Scientist: The starting design is a 69-residue minibinder with this sequence: NREKEEALNRFLRYVRDEGDSADPETLLALVSRPIEFSDADVAELMRLAEEDQYGLAAFVHDKAQAQMQ

Its target is a Streptomyces endonuclease VII domain-containing protein, or possibly one domain of it: MSETSLLKACSACRETKPISDFYMQSTNPDSRVYGRPQGRCKRCVGKQTGAYQRANQQRTAERRRSWWLKTQFDITVEDYDRMLAEQGGVCAICSGPPEGSRWKQFHVDHCHTTGRVRGLLCGRCNRGMGYLCDDSEIALRAAQYLSGEDEA

Modelled complex:
């Protein structure tokens, strides 16, 4: 008895392969397509995706960045670059590079109440502002506390 | 498909607000229902979550849009 029930022909390369060589159409158990493999095998999906992405990666990245900045912060790439230049290419608070960011990008810091962009921060300073409740009086008191150790 | 749009908006806000602190498993949970993700999609989402914030957001947005009527 053949085990053909465990095999599927790839719609792209036409090779007959084990079902394990195909991605599933959905990972959601409530989906109507749950448990159904895709038509193309993992190798063919990887070839098409990789080749296409490499050929257009720079143009796609520029459009994605522009889209994100506009939709989330209502600024352009030119606005971002201008702010960065005005900050001297460094974090607005610590003057460091974008340390503490796995994406190696400055975080766009904005007022959650008004939506206004305040500046560009490294990951550490962005998180530090949040830990201080985005509150200038708390931040000032933290700075005074640290200075007091040196004055005593 | 209001549910998909609501899930997308929660996801985008999470990425915007959490930045580097965004946990990949939380990212997936925010959108895995009702937006349909294949095994390949989940693998790409996890890769982008580590490597490319703009790509992550765009990938999920495009996936959701393709599934809305």

How does the binder sit?

Colleague: The structures and outcomes here all come from a structural model, so they are plausible predictions, unconfirmed by measurement. The binder's first and fourth helices gather around target Trp67 and Trp68. Binder Asp20, Ala22 and Ala49 hydrogen-bond to the target loop spanning Ser101 to Trp103, and Asp20 also forms a salt bridge with target Arg127.

Scientist: What happens on changing the binder's aspartate 23 to proline?

Colleague: The mutant comes out ahead in the prediction and becomes the baseline. Neither residue keeps a target contact, but in the same loop, Gly19 and Asp20 gain backbone hydrogen bonds to target Arg102. Binder Val15 also reaches target Trp103, while bonds to target Ser101 and Gln105 disappear. Proline may stiffen the loop in a useful shape.

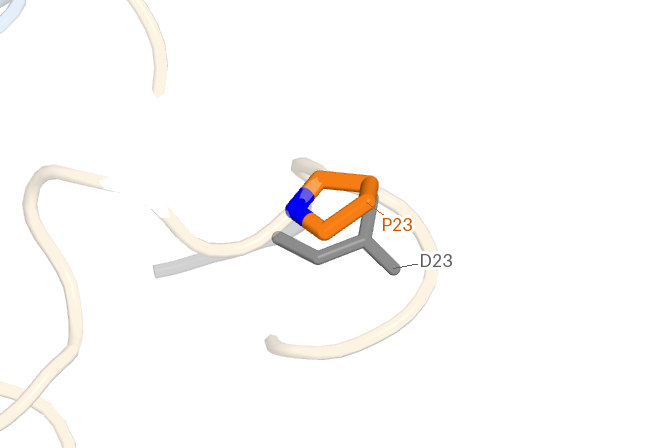
Aspartate 23 to proline, with the old side chain gray and the new orange; target residues, blue in close-ups, are too distant to appear here. Throughout, dashed lines are the polar contacts of just the one model drawn; the discussion ignores those that don't recur across predictions.

Scientist: And histidine 61 to lysine?

Colleague: That is predicted to impair binding severely. Histidine, in the fourth helix, lies against target Trp67, whereas the mutant cannot be placed reliably. A flexible, charged chain may be a poor substitute for a flat ring there.

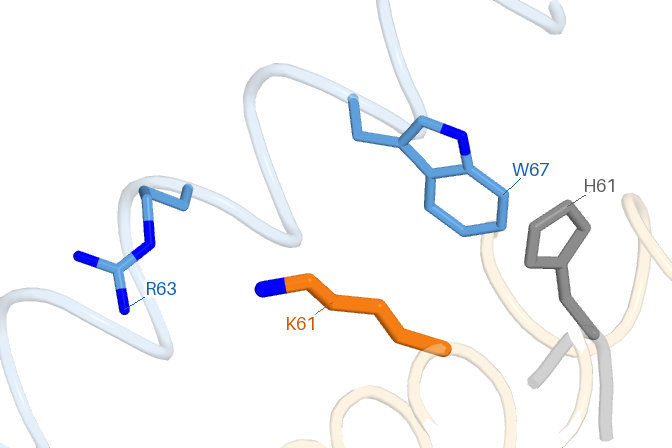
Histidine 61 to lysine, with target Arg63 and Trp67.

Scientist: What about arginine 16 to phenylalanine?

Colleague: The calculation strongly disfavors it. From the first helix, arginine stretches along target Trp68, Gln72, Phe73 and His110. With phenylalanine the binder's position is uncertain, suggesting that this patch, though largely aromatic, needs arginine's reach or polar tip.

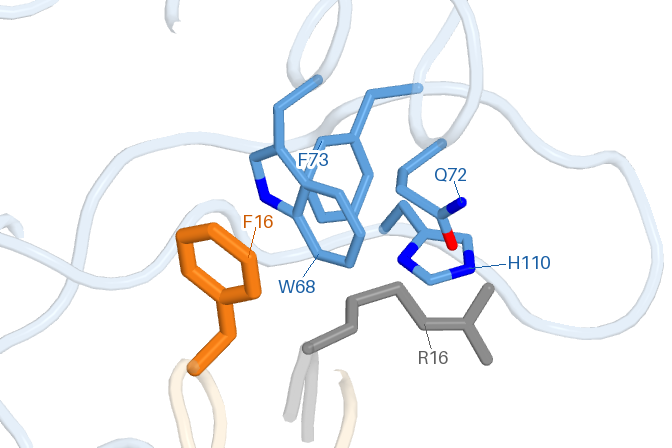
Arginine 16 to phenylalanine, with target Trp68, Gln72, Phe73 and His110.

Scientist: How does glutamate 51 to glutamine fare?

Colleague: It comes out about level, so the baseline stays. Both side chains only graze target Trp103 from the third helix, and the charge seems to matter little.

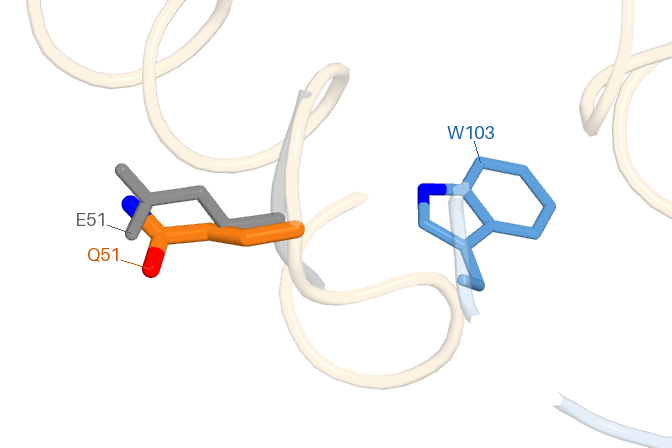
Glutamate 51 to glutamine, beside target Trp103.

Scientist: And its neighbor, glutamate 50 to aspartate?

Colleague: This mutant falls far behind in the prediction. Either residue merely brushes target Arg102 and Trp103, though binder Asp20 loses a backbone hydrogen bond to Arg102. With charge preserved, side-chain length or aspartate's poorer fit in helices may matter; the contacts hardly explain so large an effect.

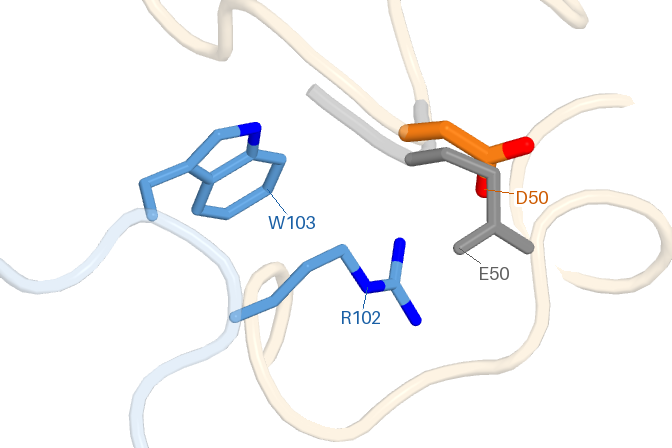
Glutamate 50 to aspartate, with target Arg102 and Trp103.

Scientist: Suppose we pair glutamine 53 to histidine with alanine 57 to glutamate?

Colleague: The pair is heavily disfavored by the calculation. In the baseline's fourth helix, Gln53 touches target Trp68 and Trp103 and hydrogen-bonds to Gln105, while binder Ala57 nestles against target Trp67 and Trp68. The mutant has no dependable placement. Crowding a charge against those rings could be costly, but neither replacement is isolated.

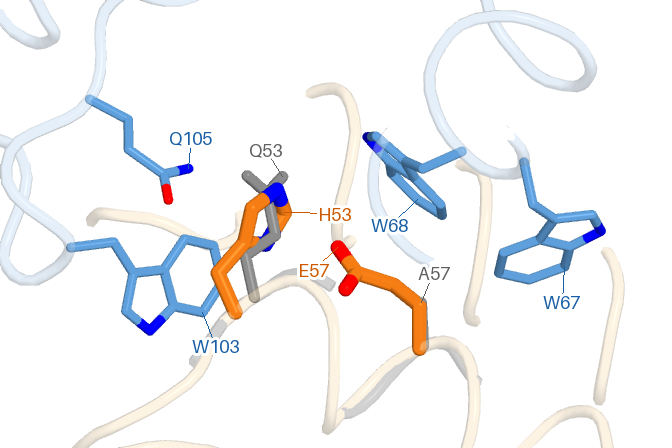
Glutamine 53 to histidine and alanine 57 to glutamate, with target Trp67, Trp68, Trp103 and Gln105.

Scientist: What does glycine 19 to serine do?

Colleague: It is predicted to impair binding greatly. This loop glycine bonds through its backbone to target Arg102, and with serine no convincing complex emerges. The turn may require backbone angles that suit glycine, or lack room for a side chain.

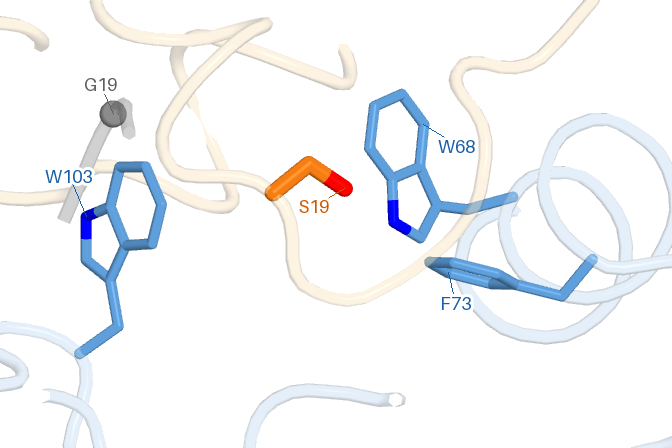
Glycine 19 to serine, with target Trp68, Phe73 and Trp103.

Scientist: And leucine 56 to histidine?

Colleague: It comes out far behind in the prediction, with no trustworthy arrangement on the target. Leucine only skims target Trp103, so direct contact explains little. Perhaps a polar ring upsets the packing that positions the fourth helix.

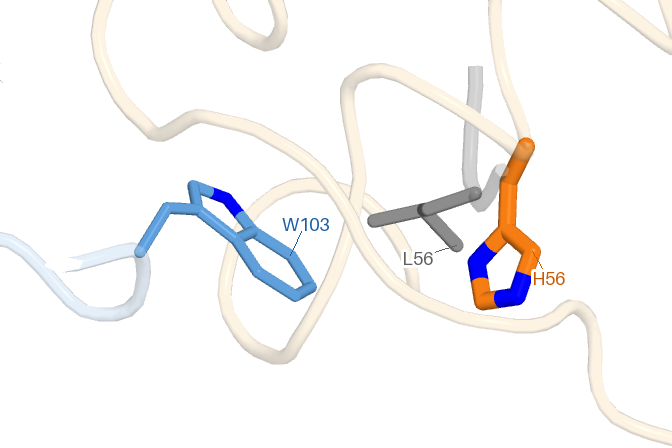
Leucine 56 to histidine, beside target Trp103.

Scientist: What about aspartate 20 to valine together with glutamate 50 to isoleucine?

Colleague: The calculation strongly disfavors that combination. Binder Asp20 hydrogen-bonds to target Arg102 and His107, touches Ser101 and Trp103, and pairs with Arg127. Valine only rests against His107. Binder Ile50 gains a backbone bond to target Trp103, but binder Leu12 and Val15 each lose a tryptophan contact. Losing the aspartate's polar network is a plausible cause, although position 50 is also sensitive on its own.

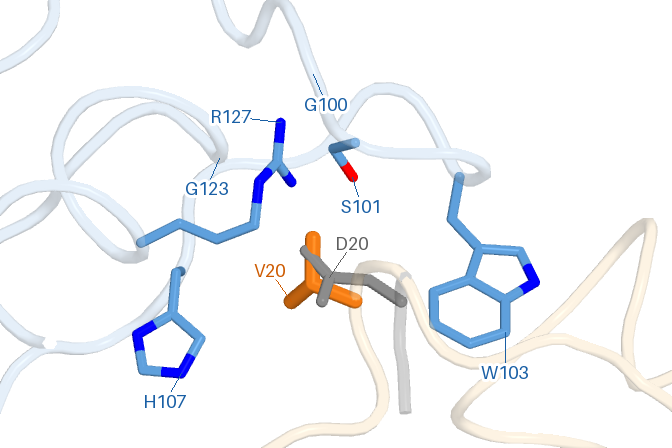
Aspartate 20 to valine, with target residues including Ser101, Trp103, His107 and Arg127.

Scientist: How about leucine 28 to tyrosine?

Colleague: This is predicted to improve binding, and Tyr28 joins Pro23 in the baseline. Neither leucine nor tyrosine holds a lasting target contact from this second-helix position, so the contacts leave the gain unexplained.

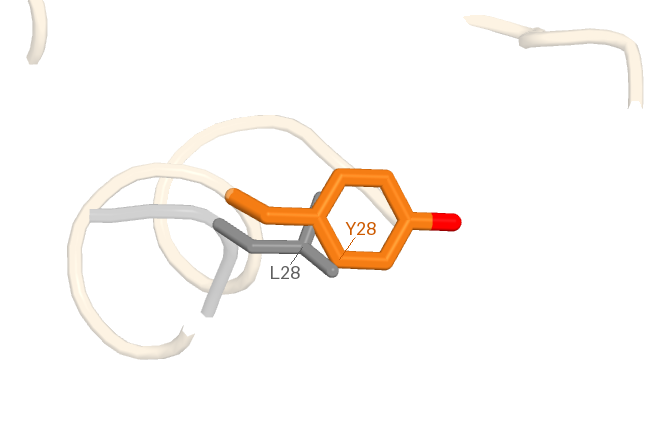
Leucine 28 to tyrosine, with no target residue near enough to draw.

Scientist: What comes of leucine 27 to methionine with alanine 64 to valine?

Colleague: That mutant lands far behind in the prediction, and its placement is unreliable. In the baseline, second-helix Leu27 scarcely reaches target Arg102, and fourth-helix Ala64 has no regular target partner. Disturbed packing within the binder is possible, from either replacement or both.

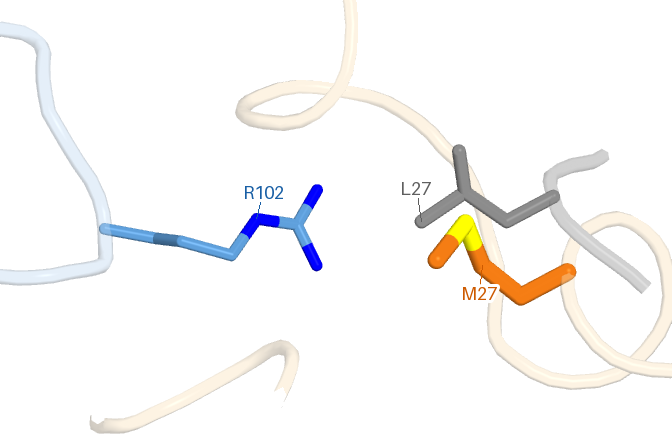
Leucine 27 to methionine, beside target Arg102.

Scientist: And leucine 27 to methionine with proline 34 to threonine?

Colleague: This pair is favored by the calculation, and both enter the baseline. Met27 still only grazes target Arg102, and loop position 34 has no persistent contact before or after. Elsewhere, binder Ser38 meets target Gln38, binder Val42 meets target Thr27, and binder Glu50 forms a salt bridge with target Arg102. Two backbone bonds to that arginine go, as does binder Val15's contact with target Trp103.

Removing proline may let the loop settle against the target, though the credit cannot be divided. Since methionine is tolerated here, Val64 becomes the likelier problem in the previous mutant.

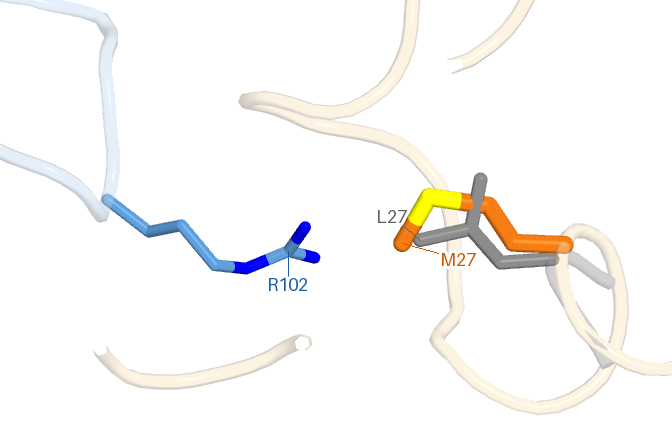
Leucine 27 to methionine near target Arg102, with the old binder overlaid on the new pose.

Scientist: What happens with arginine 16 to tyrosine?

Colleague: It is predicted to impair binding sharply. Arginine lies along target Trp68, Gln72 and Phe73, while the mutant finds no clear resting place. Adding a hydroxyl does not rescue an aromatic ring here, which again points to arginine's length, flexibility or charge.

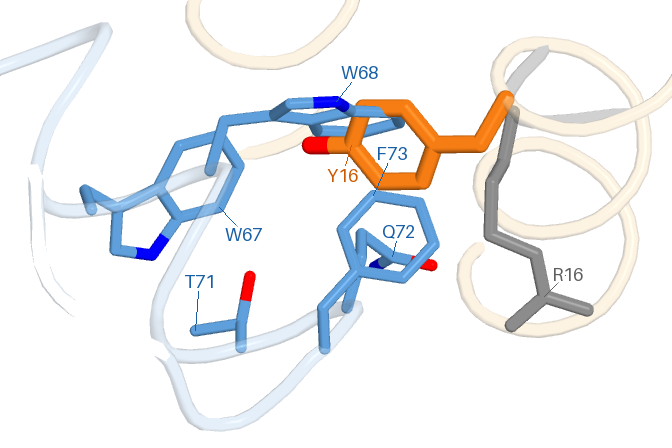
Arginine 16 to tyrosine, with target Trp67, Trp68, Thr71, Gln72 and Phe73.

Scientist: And alanine 40 to tyrosine plus glutamine 53 to tyrosine?

Colleague: Together they are strongly disfavored by the calculation. Third-helix Ala40 touches target Tyr23, and its replacement loses that contact. Binder Tyr53 still meets target Trp68 and Trp103 but lacks glutamine's bond to Gln105, which bonds to binder Tyr54 instead. The baseline's hydrogen bonds from binder Tyr28 to target Thr27 and binder Asp39 to target Met24 also vanish. Added bulk at either site could be responsible.

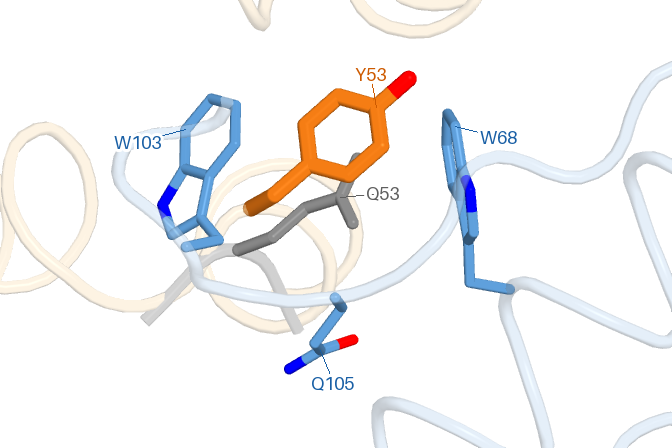
Glutamine 53 to tyrosine, with target Trp68, Trp103 and Gln105.

Scientist: How does leucine 48 to isoleucine compare?

Colleague: The prediction is essentially unchanged, and leucine stays. Both hydrophobic residues sit in the third helix at the fringe of target Trp103. Binder Ser38 loses its contacts with target Gln38, apparently at little cost.

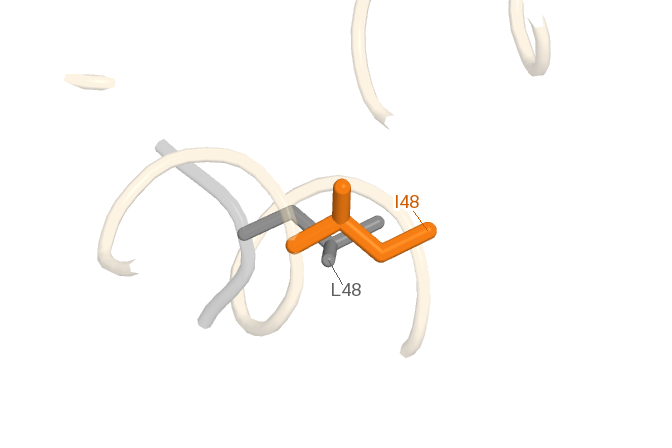
Leucine 48 to isoleucine, with no target residue close enough to show.

Scientist: What about leucine 12 to valine?

Colleague: It comes out far behind in the prediction. Both residues touch target Trp68 from the first helix, and binder Arg16 even gains a bond to target Gln72. However, binder Tyr28 loses its bond to target Thr27, and binder Glu36 its bonds to target Ser26 and Ser31. Shorter, beta-branched valine may weaken the helix or shift its packing.

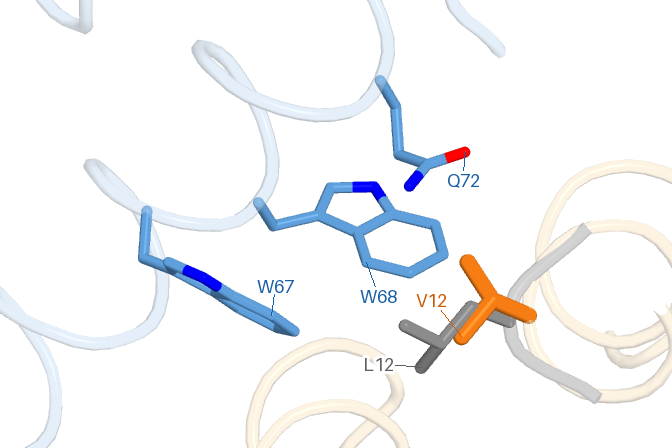
Leucine 12 to valine, with target Trp67, Trp68 and Gln72.

Scientist: And aspartate 39 to isoleucine?

Colleague: The calculation has no real preference, so aspartate remains. Early in the third helix, it touches target Tyr23 and Met24 and bonds backbone to backbone with the latter. Isoleucine gives up these contacts, and the bonds from binder Tyr28 and Glu36 go too. This edge seems forgiving, so those same lost bonds probably cannot explain the Val12 result alone.

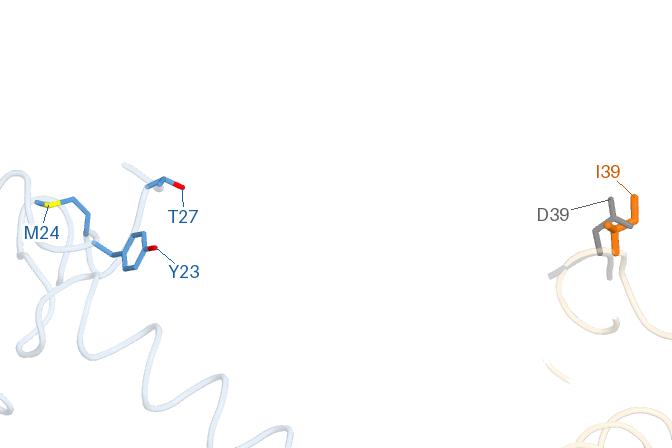
Aspartate 39 to isoleucine, with target Tyr23, Met24 and Thr27.

Scientist: What does tyrosine 54 to glutamine do?

Colleague: Predicted binding stays about the same, and the baseline keeps tyrosine. Its ring reaches from the fourth helix to target Arg64, Arg65, Trp68 and Gln105. Glutamine retains the contacts with Arg64 and Trp68, which may be all this position needs.

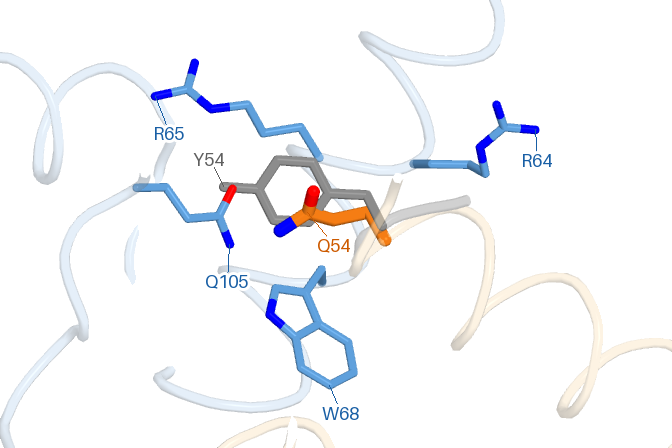
Tyrosine 54 to glutamine, with target Arg64, Arg65, Trp68 and Gln105.

Scientist: And phenylalanine 37 to tyrosine with aspartate 39 to tyrosine?

Colleague: That is predicted to impair binding substantially. Loop residue 37 loses its backbone bond to target Thr27, and residue 39 loses its hold on target Tyr23 and Met24. Binder Tyr28, Glu36 and Val42 also shed contacts along that stretch. Since position 39 tolerates isoleucine, the new hydroxyl at 37 is suspect, but a bulky ring at 39 could also be responsible.

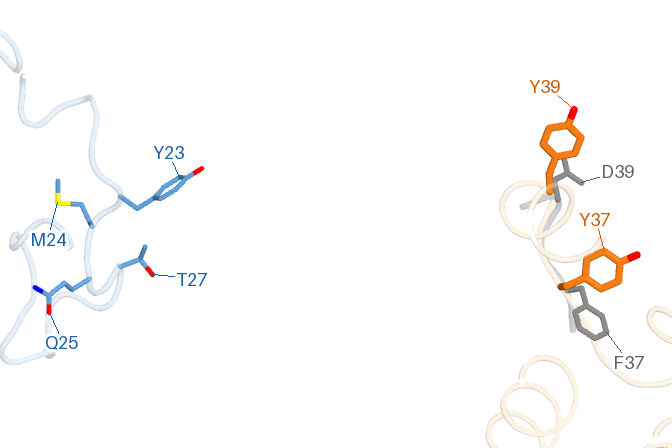
Phenylalanine 37 to tyrosine and aspartate 39 to tyrosine, with target Tyr23, Met24, Gln25 and Thr27.

Scientist: Which design is best overall?

Colleague: It combines aspartate 23 to proline, leucine 27 to methionine, leucine 28 to tyrosine and proline 34 to threonine, and comes out far ahead of the start in the prediction, with a confidently modelled interface. Its sequence is: NREKEEALNRFLRYVRDEGDSAPPETMYALVSRTIEFSDADVAELMRLAEEDQYGLAAFVHDKAQAQMQ

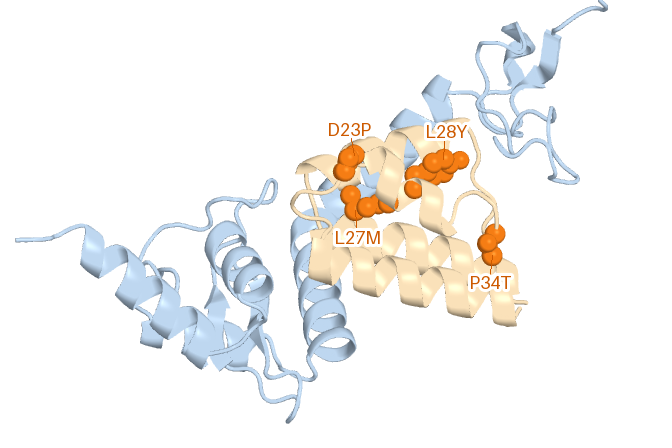
The final complex, with the target pale blue, the binder pale orange and side chains that differ from the start as orange spheres.

Scientist: So what does this target want from a binder?

Colleague: The predictions favor covering three areas. Around target Trp67 and Trp68, they favor the binder's leucine at 12, long, charged arginine at 16 and histidine ring at 61. Polar Gln53 and small Ala57 look worth keeping, though the evidence comes from paired replacements, while position 54 accepts tyrosine or glutamine.

At the target's Arg102 loop and nearby Arg127, they favor binder glycine at 19, aspartate at 20 and the longer acid, glutamate, at 50. Along target Tyr23 to Thr27, binder residues 37 to 39 supply backbone hydrogen bonds, supported by Tyr28, although the contacts of residue 39 appear dispensable.

The calculations argue against aromatics at binder position 16, shorter side chains at 12 or 50, serine at 19, histidine at 56 and lysine at 61. The favored replacements all lie at positions that initially have little or no target contact, which suggests preserving the main contact residues and adjusting the framework that presents them.